Interviewer: The target is a lipoprotein with a Yx(FWY)xxD motif, sequence: MLKISSTLKALLTAAALASSGLAFAAEPGMAQDGILTQHSGLTLYTFDKDSGGKSACNDQCAVNWPPLFAEATDKPSGKWTTIKRDDGKMQWAYDGKPVYGYKDDKKAGDKTGDGKGGAWHVVKP

The starting minibinder is: SIAEEIQRIMDRMFKILYVQKQRIERRIAEFLARALREGDEEGVDFSELERLLRQLEEVERQTERLREIYVAFQDYIAQ

Here is the predicted structure of the unmutated complex.
């Protein structure tokens, strides 16, 4: 009989629920220490070249700055809205601006993307 | 793509853990409120608080572990 740690069992249960498509109606992020984060605790950023509610960050840019993806069925809540990306996938926007993670942030509280290229900024809700 | 689907699944897993954390935090707040109202009675059972704190620590550890997996996944797809 296999023994599975409580951590692994809980992660497998969460993965099974996520795979079943059981989504909870909640906002996709939160404010932590005065900045906007994902539920992972990883920081969210805006990109100055985005305009008119459209993302200008595609291809390699989106690998470096992963969009916070939304589902087609996700509904606006507060300052959270969704926008359609060039490839047809949906992305979350906060206060009208599409939001992204940053590939080099490793731990909750990391803000290593702030000020990158003079165009990437943390979001102060 | 498959990578984007995996990312969405992980985002849902983080949301599930976050909701569990909020539930535990609410129970801790309710316990503390009750203990303050009844603090001069010997009926306060601090073992419940200890259990809730252990549950909170466990959820936080699970979230940290999932974040490590997510970061490793992001590093993999960036190659």
């Amino acid at each position: 009989m296999l023994k599975i740690s409580s951590t692994l069992k809980a992660l497998l249960t969460a993965a099974a629920l996520a795979s079943s498509g059981l989504a909870f109606a909640a906002e996709p992020g939160m404010a932590q220490d005065g900045i906007l984060t994902q539920h992972s605790g990883l920081t969210l950023y805006t990109f100055d070249k985005d305009s008119g509610g459209k993302s200008a960050c595609n291809d390699q840019c989106a690998v470096n700055w992963p969009p916070l993806f939304a589902e087609a069925t996700d509904k606006p809540s507060g300052k959270w809205t969704t926008i359609k990306r060039d490839d047809g996938k949906m992305q979350w926007a906060y206060d009208g601006k599409p939001v992204y993670g940053y590939k080099d942030d490793k731990k909750a509280g990391d803000k290593t993307g702030d000020g990158k290229g003079g165009a990437w900024h943390v979001v102060k809700p | 793509s498959i990578a984007e689907e995996i990312q969405r699944i992980m985002d849902r897993m983080f949301k599930i853990l976050y909701v569990q954390k909020q539930r535990i935090e609410r129970r801790i707040a309710e316990f503390l409120a009750r203990a303050l109202r009844e603090g001069d009675e010997e009926g306060v059972d601090f073992s419940e608080l200890e259990r809730l704190l252990r549950q909170l620590e466990e959820v936080e550890r699970q979230t940290e572990r999932l974040r490590e997996i997510y970061v490793a996944f992001q590093d993999y797809i960036a190659q």

Designer: The structures here are computed models, so every effect on binding is a prediction rather than a measurement.

Interviewer: The first trial is V71A, in the binder's second helix, where valine rests against target K106. What happens?

Designer: It scores below the starting design. Alanine still reaches K106, but the binder shifts, and its M13, K15 and Q62 each lose a contact. Valine's extra methyl groups may help seat the helix against the lysine's hydrocarbon stem.

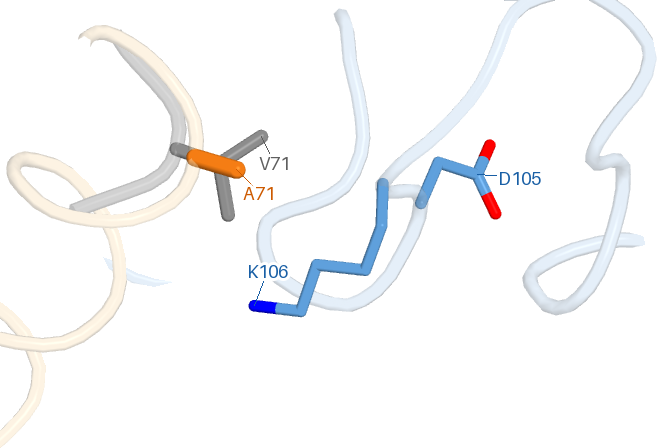
V71A beside target D105 and K106, with the old side chain gray, the new one orange and target residues blue. In every panel, a dashed line is a polar contact in that particular model; some don't hold up in repeat predictions, and the text doesn't count them.

Interviewer: What about R8M, in the first helix? That arginine only grazes target F69, A70, E71 and K89.

Designer: The swap is predicted to boost binding and becomes the running best. Methionine lies against F69 and E71, and its flexible, nonpolar chain probably suits the aromatic ring better than a charged group does. The binder also repositions: its L36 and D40 gain contacts with target K9, while its E4 loses a salt bridge to K89 and its R12 leaves A18.

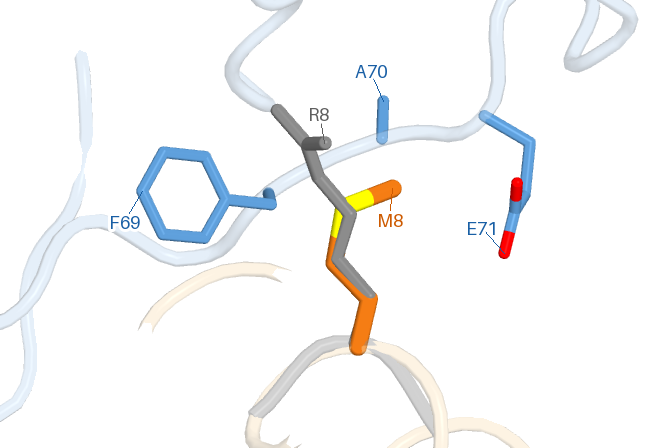
R8M near target F69, A70 and E71, with the old binder overlaid on the new pose.

Interviewer: With M8 in place, binder K15 in the first helix leans on target H39. How does K15R fare?

Designer: It is a poorer predicted binder than the running best. Arginine trades H39 for a salt bridge with target D74, and the pose moves. The new charge pair apparently does not make up for the disturbed fit.

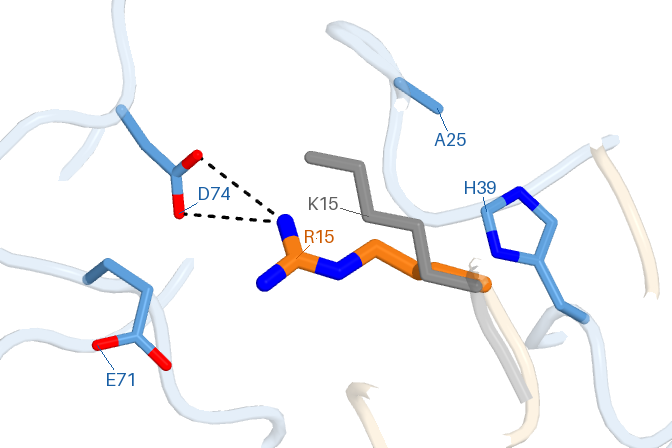
K15R with target A25, H39, E71 and D74, the old binder superimposed on the new pose.

Interviewer: And K15Y, replacing that same lysine against H39?

Designer: This scores below the running best too. Tyrosine touches target F24, A26 and H39, but the binder shifts and its L36 and D40 let go of target K9. Both replacements are bulkier than lysine and both alter the pose, suggesting that a slender side chain fits best here.

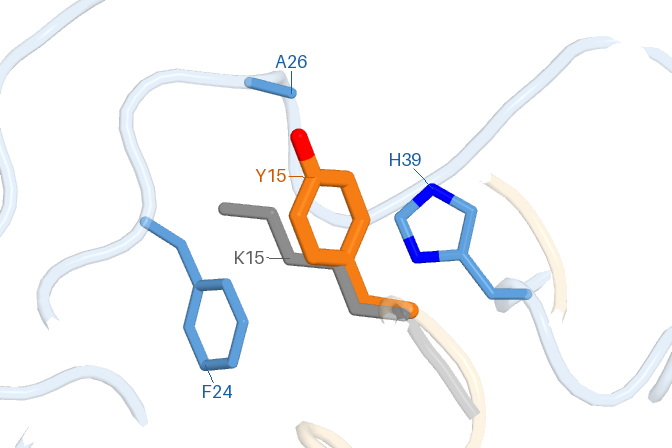
K15Y with target F24, A26 and H39, the old binder overlaid on the new pose.

Interviewer: R61K changes a second-helix residue with no lasting target contact. Does it matter?

Designer: Predicted binding is essentially unchanged, so arginine stays. Lysine keeps the positive charge and likewise finds no steady partner.

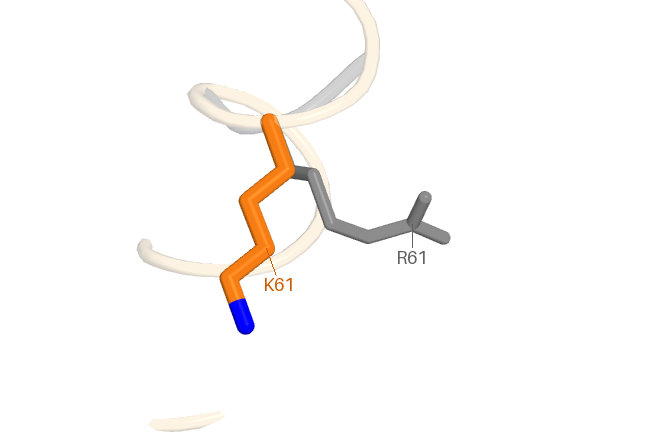
R61K, with no target residue close enough to draw.

Interviewer: Near the end of that helix, binder I77 just brushes target V63. What does I77F do?

Designer: It is predicted to diminish binding. Phenylalanine makes only the same glancing contact, and the pose shifts. The ring may be awkward to accommodate, but the contacts do not explain the loss.

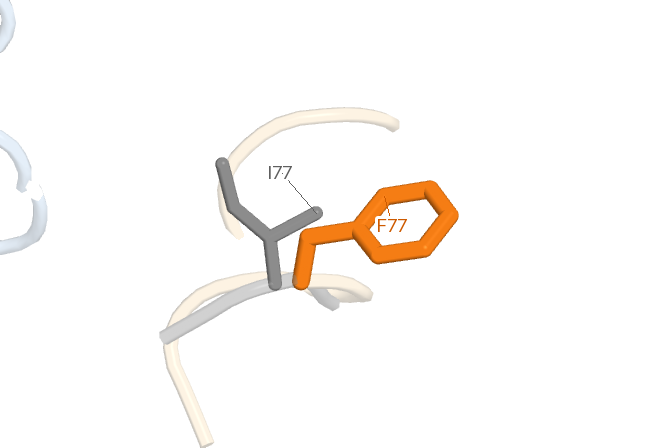
I77F, with no target residue near enough to show.

Interviewer: How about Q74V, where the binder's second-helix glutamine sits against target P66?

Designer: It scores about level with the running best and is not kept. Valine contacts target K103 instead. Binder V44 gains a contact with target I4, while binder Q7 loses its hydrogen bond to the P67 backbone, so the changes may offset each other.

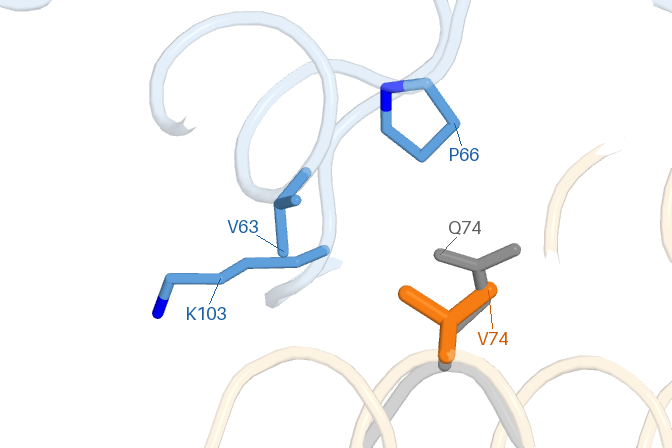
Q74V among target V63, P66 and K103.

Interviewer: In the first helix, D11 makes only faint contact with target Q38 and L68. What comes of D11Q?

Designer: The result is a better predicted binder, and it becomes the running best, carrying M8 and Q11 forward. Glutamine hydrogen-bonds to the backbone of target F69 and also nestles against that residue. It is one carbon longer than aspartate, is neutral and can donate hydrogen bonds, which probably suits this loop's backbone and nonpolar ring.

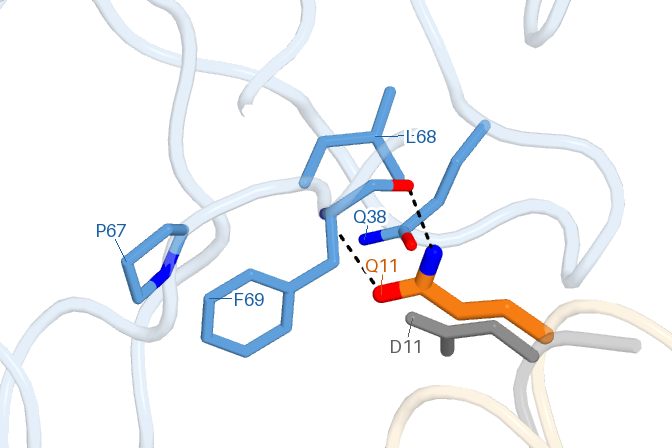
D11Q alongside target Q38, P67, L68 and F69.

Interviewer: Further along that helix, Y18 lies on target M30 and H39. What is the effect of Y18W?

Designer: There is no clear predicted difference, and tyrosine stays. Tryptophan keeps both contacts and adds target A23. Either aromatic ring seems able to cover this patch, with little to gain from the larger one.

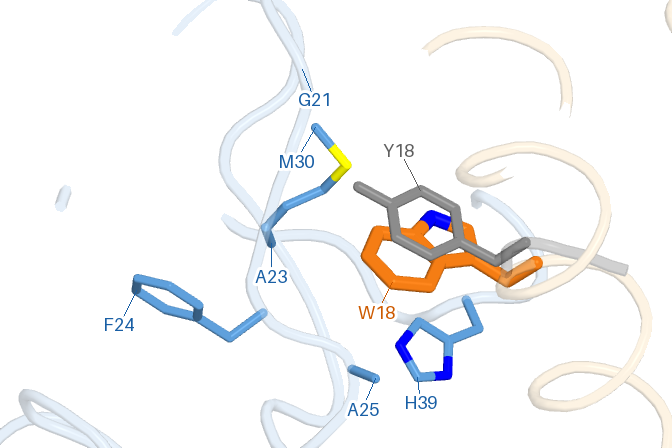
Y18W with nearby target residues, including A23, M30 and H39.

Interviewer: E25R reverses a charge in the first helix, where glutamate has no steady partner on the target. How does it score?

Designer: About the same, so it is dropped. Binder Q11 gains a hydrogen bond to the target's P67 backbone, but arginine itself makes no lasting contact, which may be why the charge matters so little.

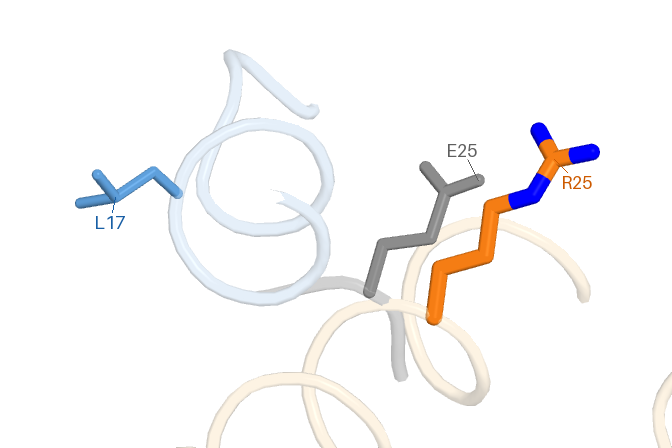
E25R near target L17.

Interviewer: Binder D75, in the second helix, forms a salt bridge with target K106. What happens with D75G?

Designer: Predicted binding holds about steady, and the running best stands. Glycine loses the bridge and makes no replacement contact. The pair may contribute little, as is common when water competes for both charges.

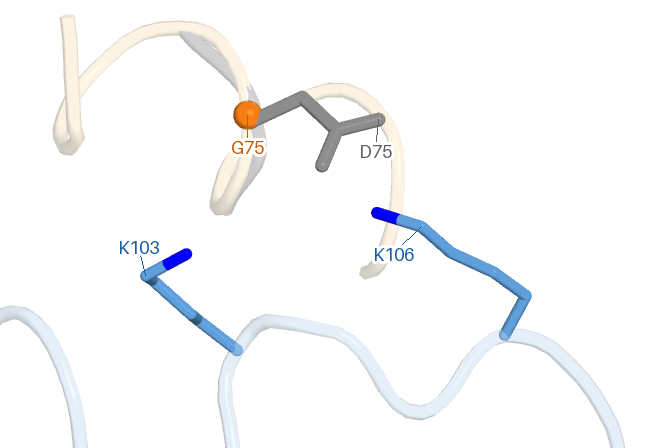
D75G near target K103 and K106.

Interviewer: What about L49F, at a second-helix position without a stable target contact?

Designer: It scores on a par with the running best and is set aside. The pose moves, yet phenylalanine does not engage the target either, so its ring seems to add nothing to the interface.

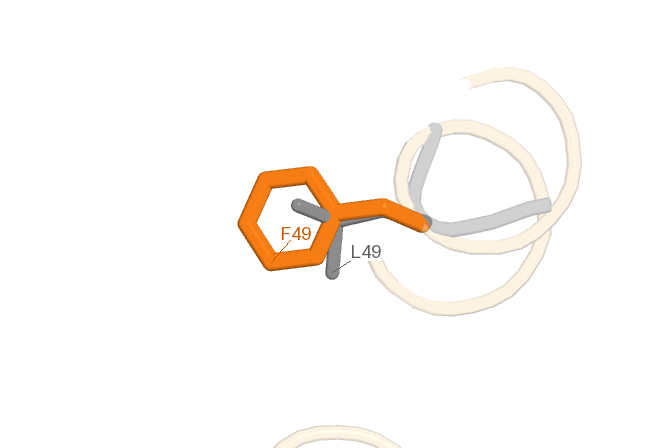
L49F with the old binder overlaid on the new pose and no target residue within drawing range.

Interviewer: Nearby, binder F46 also lacks a lasting target contact. How does F46S compare?

Designer: It is a comparable predicted binder, and phenylalanine stays. The pose shifts, and serine likewise has no steady partner, so the interface appears not to depend on this ring.

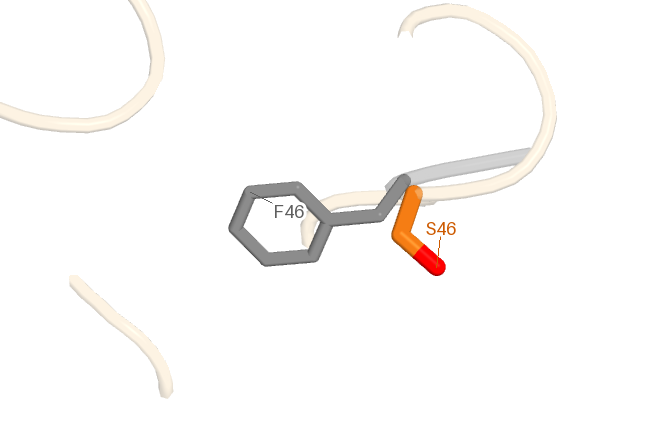
F46S with the old binder superimposed on the new pose and no target residue close enough to show.

Interviewer: Binder R67, in the second helix, hydrogen-bonds to the backbone of target S40 and presses against L42 and K107. What does R67K do?

Designer: The swap is predicted to diminish binding. Lysine keeps the hydrogen bond and rests on S40, but loses L42 and K107. Binder F14 also loses target H39, although Q11 gains contacts with P67 and L68. Since the charge is preserved, arginine's reach and broad, flat tip are probably what count.

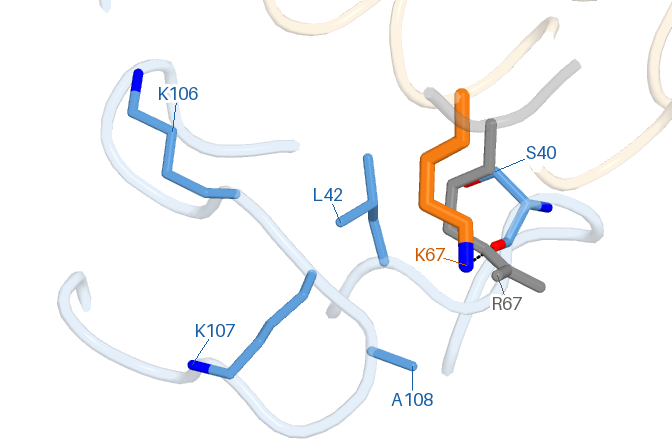
R67K with target S40, L42, K106, K107 and A108.

Interviewer: Returning to binder D75 and its salt bridge with target K106, what about D75L?

Designer: It scores much like the running best and is not adopted. Leucine gives up the bridge and only skims target K103 and D104. As with glycine, removing the charge has no evident cost.

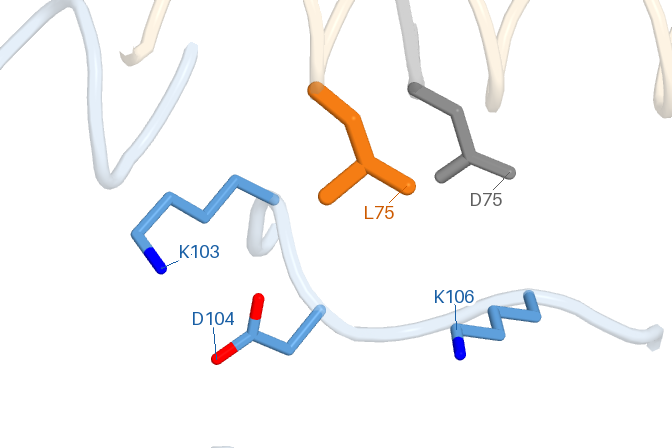
D75L beside target K103, D104 and K106.

Interviewer: And D75E, lengthening the acidic side chain that pairs with K106?

Designer: Again predicted binding hardly changes, and aspartate stays. Glutamate preserves the salt bridge. All three replacements fare alike with or without it, suggesting a tolerant position.

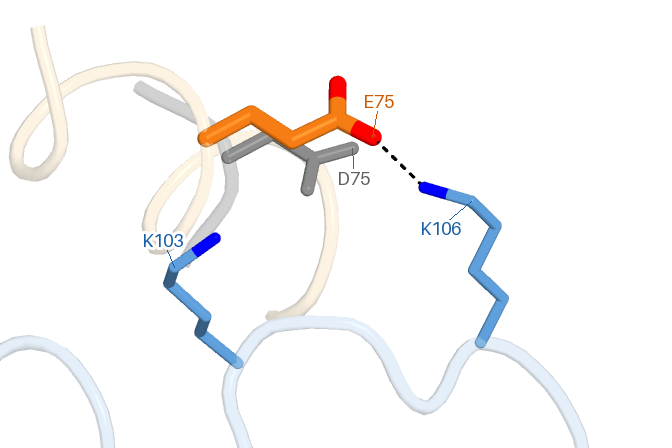
D75E near target K103 and K106.

Interviewer: Which design is best overall?

Designer: The one combining R8M and D11Q. It is a far better predicted binder than the start, with a confidently modelled interface. Its sequence is: SIAEEIQMIMQRMFKILYVQKQRIERRIAEFLARALREGDEEGVDFSELERLLRQLEEVERQTERLREIYVAFQDYIAQ

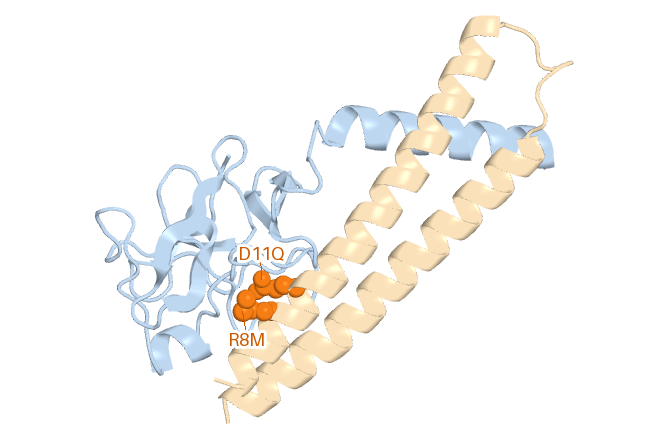
The final complex, with the target pale blue, the binder pale orange and the changed side chains as orange spheres.

Interviewer: So what does this target want from a binder?

Designer: The predictions favor close, uncharged contact with the target's F69 loop: a flexible nonpolar side chain at binder position 8 and a neutral amide that reaches the backbone at 11. Around target H39 and M30, they favor lysine at 15 and accept tyrosine or tryptophan at 18. On the second helix, they favor arginine at 67, spanning target S40, L42 and K107, and valine at 71 against K106. The binder's F14 on H39 and S40, Y70 on L42, and salt bridges from E5 to K89 and R12 to E71 also carry the modelled interface, though no swap tests them.

The predictions argue against bulkier residues at 15, shrinking 71 to alanine, lysine at 67 and phenylalanine at 77. The swaps at 25, 46, 49, 61, 74 and 75 make little predicted difference. Here, a side chain's fit seems to matter more than simply adding a salt bridge or a larger ring.